Engineer: The target is the molybdopterin synthase sulfur carrier subunit from Pseudomonadota: MDTAVKENAQQSGITVRVRFIGDLPAITGQRTRTVNLPKGATVASLFESLTQTYGKDFSLRLFSRPGKLHHTIFIFVDGEDYNERDGLAAKLGESSEVELLMLPVICGG

The starting antibody Fv is: VH: EVQLVESGGGLVQPGGSLRLSCAASGYTNLDDDTHWVRQAPGKGLEWVARVIPSSGSTSYNQKFKGRFTLSVDNSKNTAYLQMNSLRAEDTAVYYCARFILDWWGQGTLVTVSS VL: DIQMTQSPSSLSASVGDRVTITCRSSQSFYDGRRPYSNHWYQQKPGKAPKLLIYTVSFLQSGVPSRFSGSGSGTDFTLTISSLQPEDFATYFCSQEFLSSYTFGQGTKVEIK

Modelled complex:
Amino acid sequence: MDTAVKENAQQSGITVRVRFIGDLPAITGQRTRTVNLPKGATVASLFESLTQTYGKDFSLRLFSRPGKLHHTIFIFVDGEDYNERDGLAAKLGESSEVELLMLPVICGG
Amino acid sequence: EVQLVESGGGLVQPGGSLRLSCAASGYTNLDDDTHWVRQAPGKGLEWVARVIPSSGSTSYNQKFKGRFTLSVDNSKNTAYLQMNSLRAEDTAVYYCARFILDWWGQGTLVTVSS
Amino acid sequence: DIQMTQSPSSLSASVGDRVTITCRSSQSFYDGRRPYSNHWYQQKPGKAPKLLIYTVSFLQSGVPSRFSGSGSGTDFTLTISSLQPEDFATYFCSQEFLSSYTFGQGTKVEIK
Repeated sequence: MDTAVKENAQQSGITVRVRFIGDLPAITGQRTRTVNLPKGATVASLFESLTQTYGKDFSLRLFSRPGKLHHTIFIFVDGEDYNERDGLAAKLGESSEVELLMLPVICGG
Repeated sequence: EVQLVESGGGLVQPGGSLRLSCAASGYTNLDDDTHWVRQAPGKGLEWVARVIPSSGSTSYNQKFKGRFTLSVDNSKNTAYLQMNSLRAEDTAVYYCARFILDWWGQGTLVTVSS
Repeated sequence: DIQMTQSPSSLSASVGDRVTITCRSSQSFYDGRRPYSNHWYQQKPGKAPKLLIYTVSFLQSGVPSRFSGSGSGTDFTLTISSLQPEDFATYFCSQEFLSSYTFGQGTKVEIK
């Protein structure tokens, strides 16, 4: 699955560590991933890269419609909810940590 | 399955130094955090530090004020905790753990005593 | 400085009892949505801790369904719906922020 990303990170941009929490590892097959992106990249840019890596099923599980996340999806950029910044347009720093959380659809047990 | 094995604990005099090792085997992801957590005899858990093996990025509990330093040797899947200027209150079992502390080693005992 | 306070510090209960342990954080990293940062661990004498519940309410693989977690803001709860003899242990909550951890002082559960 994931031999896919060997980007030219040192020279061209930023390095983002993504933590997949909740039900997301079942979709991605991994708990963490380092993603290399151009300078100026946004949360939207990150999702484009992740969709290329994990396929349409990843995008369909996270978005209820283009540009709109399912309400069970939470995004934290360096510990802060992305909505406290510019949402999907929020810019990522040189070494940002991004946490993606998917709550279970059904609770109980 | 991931196995974590700590080593390097032992008896050391106050002011001394010790280097602990956390060797990982089985399936591992170098982007997952490696943590050190300690527990003094009869006491609770105290987070010490973490390192991300792929980048070498570290973060420390401020309580230790530069006395402790983490490093990694990815060719051996091993993280190291260098402990300097040891004090009696550093006596504890030191565990390594991964990611959200979902995998733990067995611990290694450090005793600081004259 | 974040502090995590567990209540009670210890308890005695019978097999089959419902047990509730609470954990309070001195401050919230929660931004008005469900906090993801609270985890619960079980530790038996002479052994390393074991993750039970992560991100408030997610049950770790291999953990019996009698364990559950809930909470929000600064207040979190671990529940054992029907206490079993193997549940003798000390339970720790933790708050995680950017992969840094603060633990509660622990709650020792003893069976009568």

Where do they meet?

Analyst: The heavy chain (HC) faces target strands bearing Arg17, Arg19 and Arg31. The light chain (LC) covers hydrophobic Ile21 and Leu101 and reaches acidic Asp78 and Glu99. Numbering is sequential along each chain, and residues without HC or LC are the target's. Every structure and binding effect here is computed, not measured.

Engineer: Take LC Pro35Phe, LC Glu96Asp and LC Ser99Gly. The proline has no stable contact, the glutamate salt-bridges Arg19, and the serine grazes Arg17 and Arg19.

Analyst: Predicted binding is essentially unchanged, so the starting design stays. LC Phe35 lies against Ile21, Phe76 and Leu101, and LC Asp96 keeps the bridge. Losses elsewhere may offset the added packing.

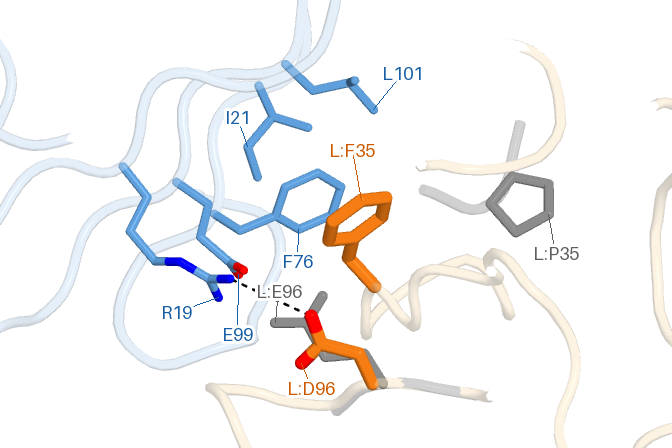
LC Pro35Phe and LC Glu96Asp, old side chains gray and new orange, with target Arg19, Ile21 and Phe76 in blue. In every panel, a dashed line is a polar contact in that particular model; some don't hold up in repeat predictions, and the text doesn't count them.

Engineer: What about HC Asp33Glu, LC Pro35Arg and LC Thr55Ile? The aspartate pairs with Arg17, the proline is free, and the threonine touches Ile21 and Leu101.

Analyst: Predicted affinity rises, making this the best design so far. HC Glu33 bridges Arg17 and Arg19, LC Arg35 meets Phe76 and pairs with Glu99, and LC Ile55 touches Ile21. The added charge pairs probably help.

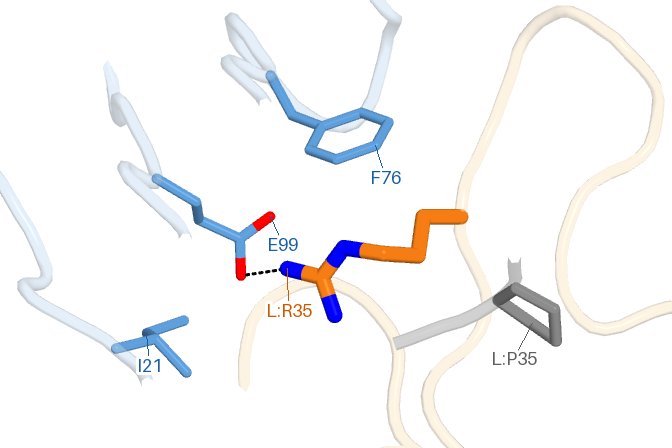
LC Pro35Arg with target Ile21, Phe76 and Glu99.

Engineer: And HC Phe99Ile with LC Tyr30Met? The phenylalanine rests against Arg19, Arg31 and Thr32; the tyrosine touches Phe76 and hydrogen-bonds Asp81.

Analyst: This mutant is expected to be a weaker binder. HC Ile99 keeps only Arg31 and LC Met30 has no lasting partner. Either loss could matter.

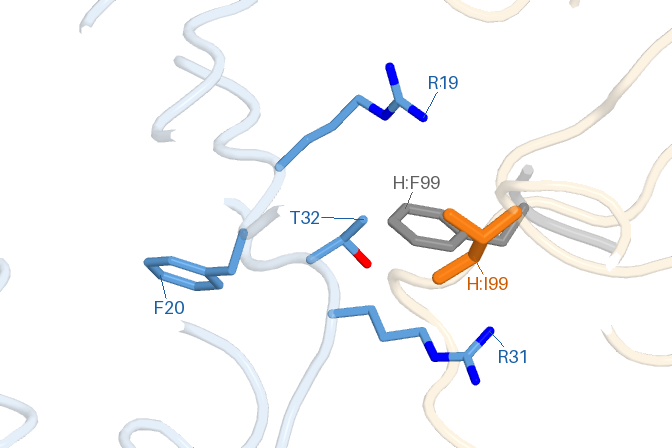
HC Phe99Ile with target Arg19, Arg31 and Thr32.

Engineer: Consider HC Ile52Val, LC Phe29Asn and LC Ser99Gly. The isoleucine touches Arg17, the phenylalanine is unengaged, and the serine brushes Arg17 and Arg19.

Analyst: Predicted binding is improved, and all three swaps carry forward. HC Val52 still touches Arg17 while the other two make little contact, so the contacts don't explain the gain.

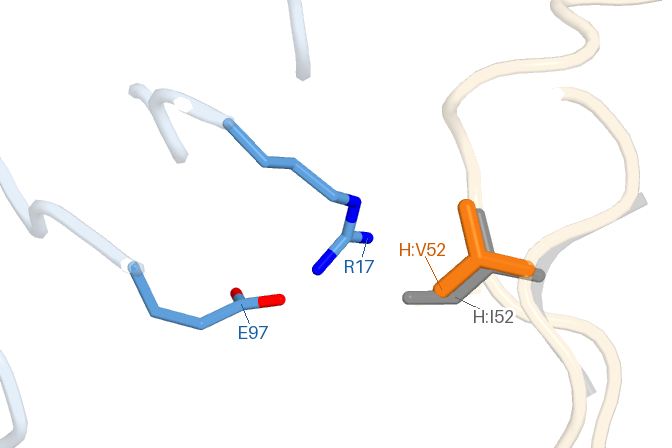
HC Ile52Val with target Arg17 and Glu97.

Engineer: How about LC Gly32Phe, LC Tyr54Trp and LC Gly99Pro? The glycines graze Glu84 and Arg19 respectively; the framework tyrosine covers Ile21 and Gly22.

Analyst: The set is predicted to be deleterious. LC Trp54 adds Pro104, but the other two find no partner. LC Arg33 loses its Glu80 bridge and LC Arg35 its backbone bond to Gly79, perhaps because replacing glycines reshapes the loops.

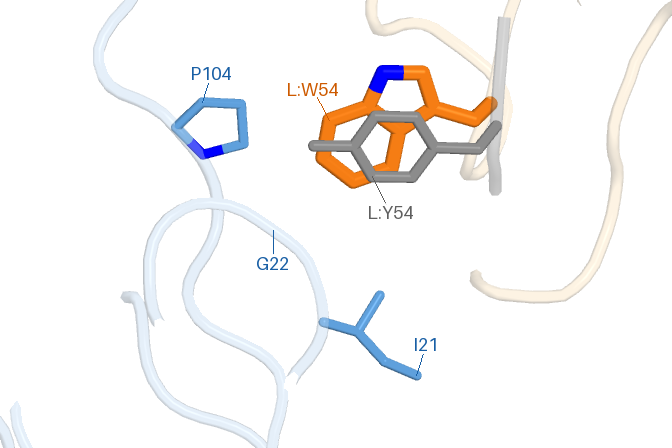
LC Tyr54Trp with target Ile21, Gly22 and Pro104.

Engineer: Take HC Glu33Asn, HC Phe99Trp and HC Asp102Glu. The glutamate bridges Arg17 and Arg19, the ring contacts Arg19, Arg31 and Thr32, and the aspartate pairs with Arg31.

Analyst: Predicted affinity falls sharply. HC Glu102 keeps its bridge, but HC Asn33 only hydrogen-bonds Arg17 and HC Trp99 touches only Arg31. HC Asp32 also loses Arg31, so poorer charge pairing is a likely cause.

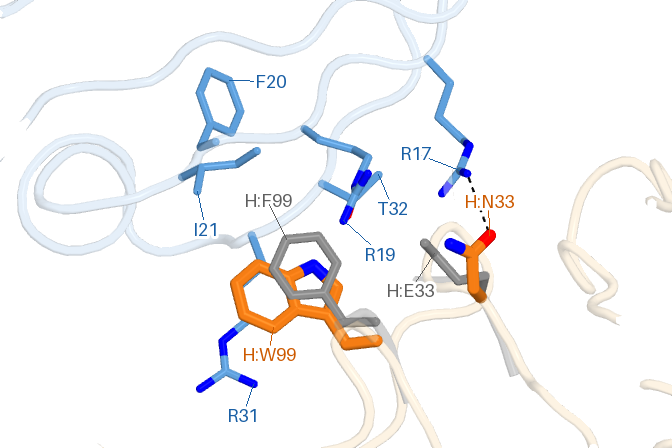
HC Phe99Trp and HC Glu33Asn with target Arg17, Arg19 and Arg31.

Engineer: What of HC Asp102Pro, HC Trp103Leu and LC Tyr54Met? The aspartate and tryptophan both engage Arg31, and the tyrosine covers Ile21 and Gly22.

Analyst: They are predicted to be severely damaging. No reliable binding arrangement emerges, so new contacts are unknown. Removing an acid and two rings may strip away too much support.

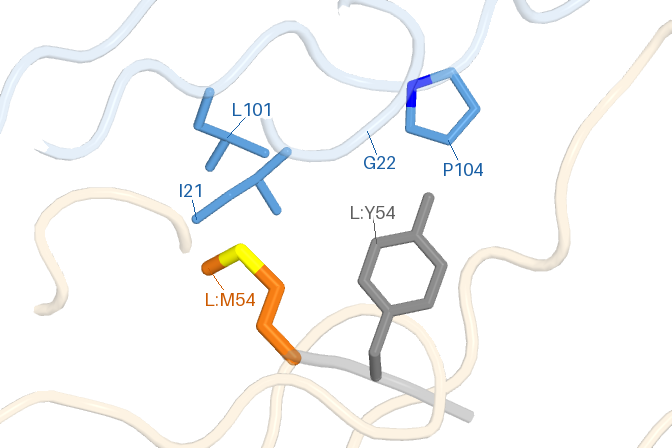
LC Tyr54Met with target Ile21, Gly22 and Leu101.

Engineer: And HC Phe99Thr, LC Glu96His and LC Leu98Lys? The ring contacts Arg19, Arg31 and Thr32, the glutamate bridges Arg19 but sits near Glu99, and the leucine touches Asp78.

Analyst: This mutant is expected to be a stronger binder and becomes the best design so far. The pose shifts: HC Thr99 touches Arg19 and hydrogen-bonds Arg31, LC Lys98 pairs with Asp78, and LC His96 gives up both the bridge and the repulsion. Better polar matching may explain it, though no swap is isolated.

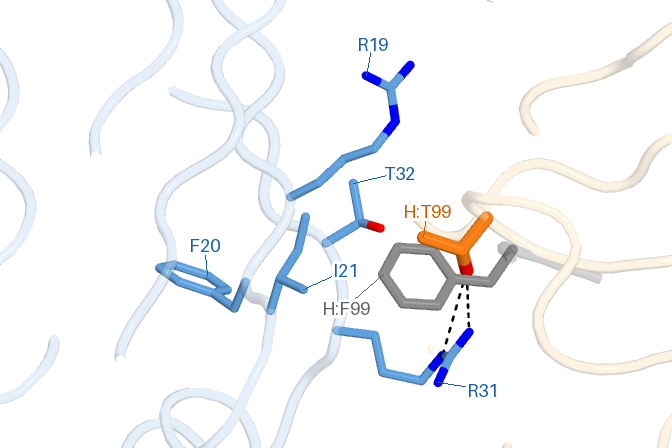
HC Phe99Thr with target Arg19, Arg31 and Thr32.

Engineer: Consider LC Tyr30Ser and LC Tyr101Trp. Neither tyrosine now has a consistent contact.

Analyst: The pair is predicted to be beneficial and is kept. LC Ser30 stays unengaged and LC Trp101 only brushes Arg19, leaving the reason unclear.

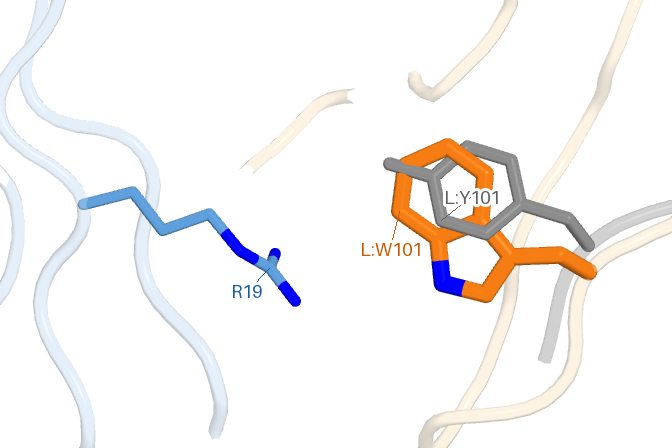
LC Tyr101Trp with target Arg19.

Engineer: What about HC Arg50Leu, LC Arg33Asn and LC Gly99Pro? The arginines bridge Glu97 and Glu80 respectively, though both lie near target arginines. The glycine grazes Glu97.

Analyst: Predicted binding is greatly reduced. HC Leu50 skims Arg17, LC Asn33 touches Glu80, and LC Pro99 grazes Glu97. Losing both bridges, plus hydrogen bonds from HC's first loop, apparently outweighs any relief from repulsion.

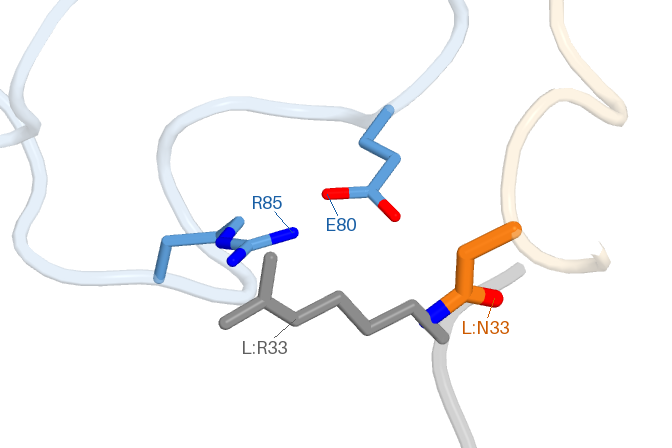
LC Arg33Asn with target Glu80 and Arg85.

Engineer: Take HC Glu33Asp, HC Thr99Glu and LC Ile55Thr. The glutamate bridges Arg17 and Arg19, the threonine engages Arg19 and Arg31, and the isoleucine contacts Phe76 and Glu99.

Analyst: Predicted affinity falls steeply. HC Asp33 keeps both bridges but lies near Glu97, HC Glu99 pairs with Arg19, and LC Thr55 retains only Phe76. Arg31 loses its bonds to HC Tyr27, HC Asp32 and HC position 99, which may cost more than the new bridge gives.

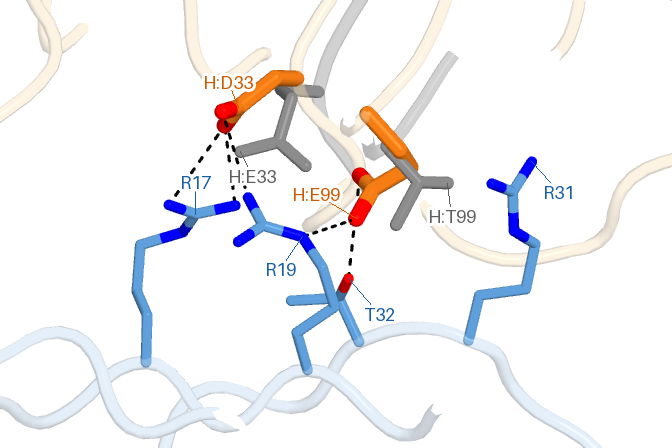
HC Thr99Glu and HC Glu33Asp with target Arg17, Arg19 and Arg31.

Engineer: And HC Thr99Val with LC Tyr36Ala? The threonine hydrogen-bonds Arg31; the tyrosine lies against Phe76, Asp81 and Glu84, hydrogen-bonding the last.

Analyst: Predicted binding is reduced. HC Val99 contacts Arg19, Arg31 and Thr32 without the hydrogen bond, and LC Ala36 keeps just Phe76 and a backbone bond to Gly79. The missing hydroxyls plausibly contribute.

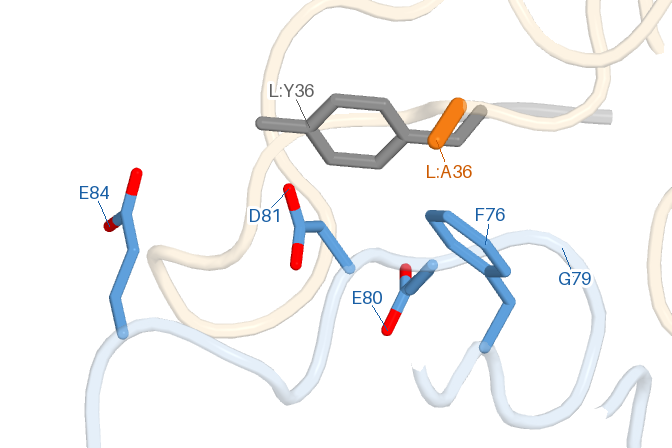
LC Tyr36Ala with target Phe76, Asp81 and Glu84.

Engineer: How about HC Thr99Ser, LC Ile55Phe and LC Gly99Met? The threonine meets Arg19 and Arg31, the isoleucine Phe76 and Glu99, and the glycine skims Glu97.

Analyst: This mutant is expected to be a much weaker binder. LC Phe55 adds Ile21, but HC Ser99 hardly reaches its arginines and LC Met99 is unengaged. A looser hold on Arg31 or poorly accommodated bulk could be responsible.

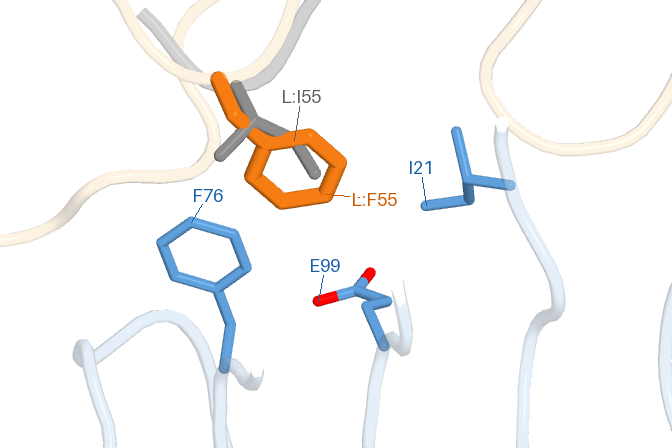
LC Ile55Phe with target Ile21, Phe76 and Glu99.

Engineer: Consider LC Arg34Lys and LC Ser61Gly. The arginine bridges Glu84, and the serine has no regular partner.

Analyst: Predicted affinity falls. LC Lys34 only grazes Gly79, Glu80 and Glu84, and LC Gly61 stays free. Lysine keeps the charge but may lack the reach for that bridge.

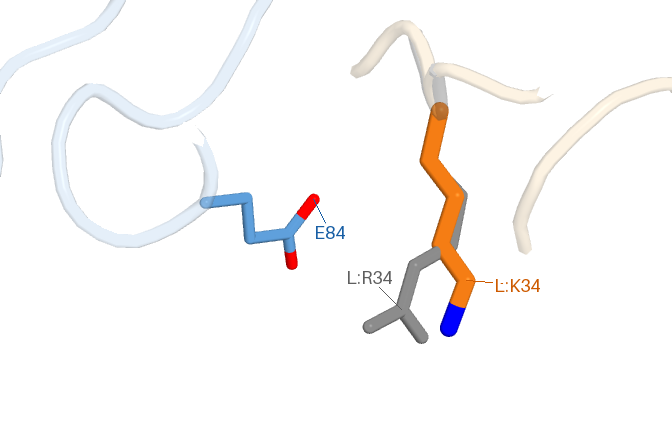
LC Arg34Lys with target Glu84.

Engineer: What of HC Asp102Glu and LC Tyr36Phe? The aspartate bridges Arg31, and the tyrosine hydrogen-bonds Glu84 beside Phe76 and Asp81.

Analyst: These swaps are predicted to be damaging. HC Glu102 scarcely meets Arg31, and LC Phe36 keeps Phe76 and Asp81 but loses Glu84. Either lost polar bond could account for it.

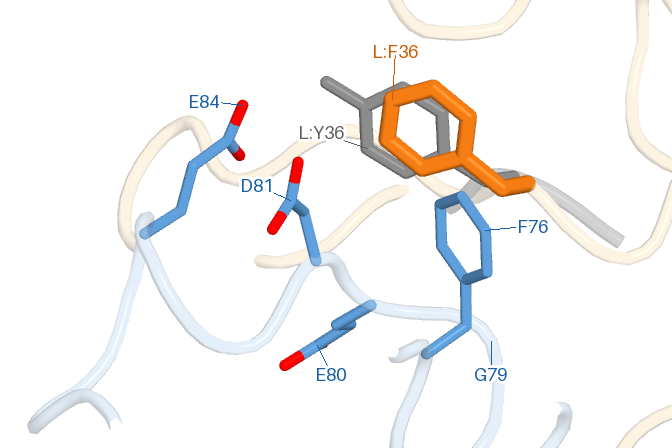
LC Tyr36Phe with target Phe76, Asp81 and Glu84.

Engineer: And HC Asp31Asn, HC Glu33Pro and LC Gly99Leu? The aspartate lies along Thr32 to Thr34 and hydrogen-bonds Thr34, the glutamate bridges Arg17 and Arg19, and the glycine brushes Glu97.

Analyst: The combination is predicted to be highly deleterious, with no dependable placement on the target. Removing two acids from this basic face is a plausible cause, and proline may distort the loop.

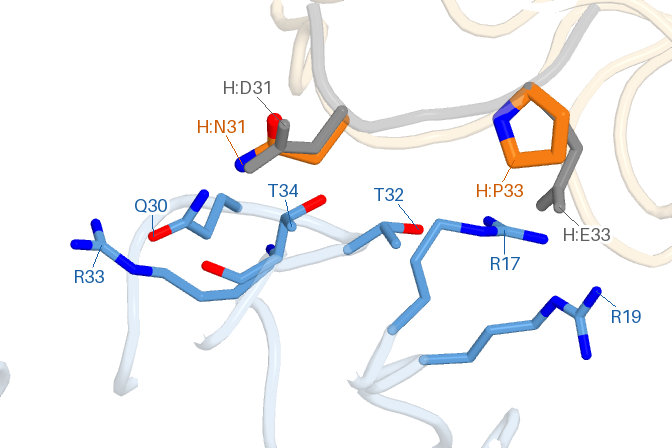
HC Asp31Asn and HC Glu33Pro, overlaid on the earlier pose, with target Arg17, Arg19 and Thr34.

Engineer: Which design is best overall?

Analyst: The one with HC Asp33Glu, HC Ile52Val and HC Phe99Thr, plus the LC swaps Phe29Asn, Tyr30Ser, Pro35Arg, Thr55Ile, Glu96His, Leu98Lys, Ser99Gly and Tyr101Trp. Its interface is confidently modelled, and predicted binding is greatly improved over the start.

Its sequence is: VH: EVQLVESGGGLVQPGGSLRLSCAASGYTNLDDETHWVRQAPGKGLEWVARVVPSSGSTSYNQKFKGRFTLSVDNSKNTAYLQMNSLRAEDTAVYYCARTILDWWGQGTLVTVSS VL: DIQMTQSPSSLSASVGDRVTITCRSSQSNSDGRRRYSNHWYQQKPGKAPKLLIYIVSFLQSGVPSRFSGSGSGTDFTLTISSLQPEDFATYFCSQHFKGSWTFGQGTKVEIK

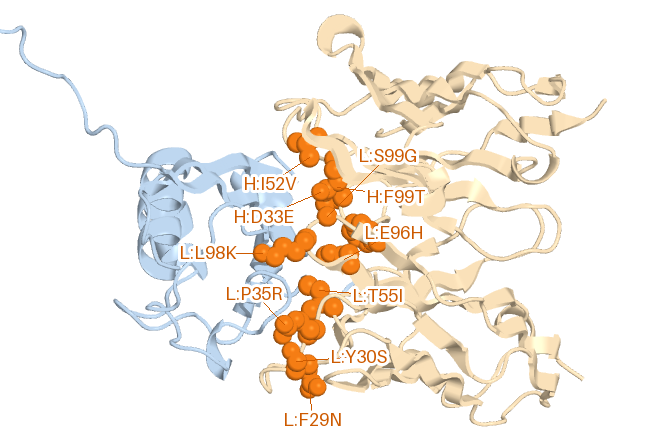
The final complex, target pale blue and binder pale orange, with changed side chains as orange spheres.

Engineer: What does this target want from a binder?

Analyst: The predictions favor matching charges on both patches. On the basic strands, that means HC Glu33 at Arg17 and Arg19, and HC Asp32 and HC Asp102 at Arg31. HC Thr99 hydrogen-bonds Arg31, HC Asp31 holds Thr34, and HC Arg50 pairs with nearby Glu97.

On the acidic patch, they favor LC Lys98 at Asp78, LC Arg33 at Glu80, and both LC Arg34 and the LC Tyr36 hydroxyl at Glu84. LC Tyr54, LC Ile55 and LC Phe58 cover the hydrophobic surface around Ile21, Phe76 and Leu101.

They disfavor removing those charges or hydroxyls, replacing LC Gly99 with proline or bulky residues, and putting proline at HC contact positions. Even conservative swaps can break a bridge. Since every mutant combines swaps, each single-position preference remains an inference.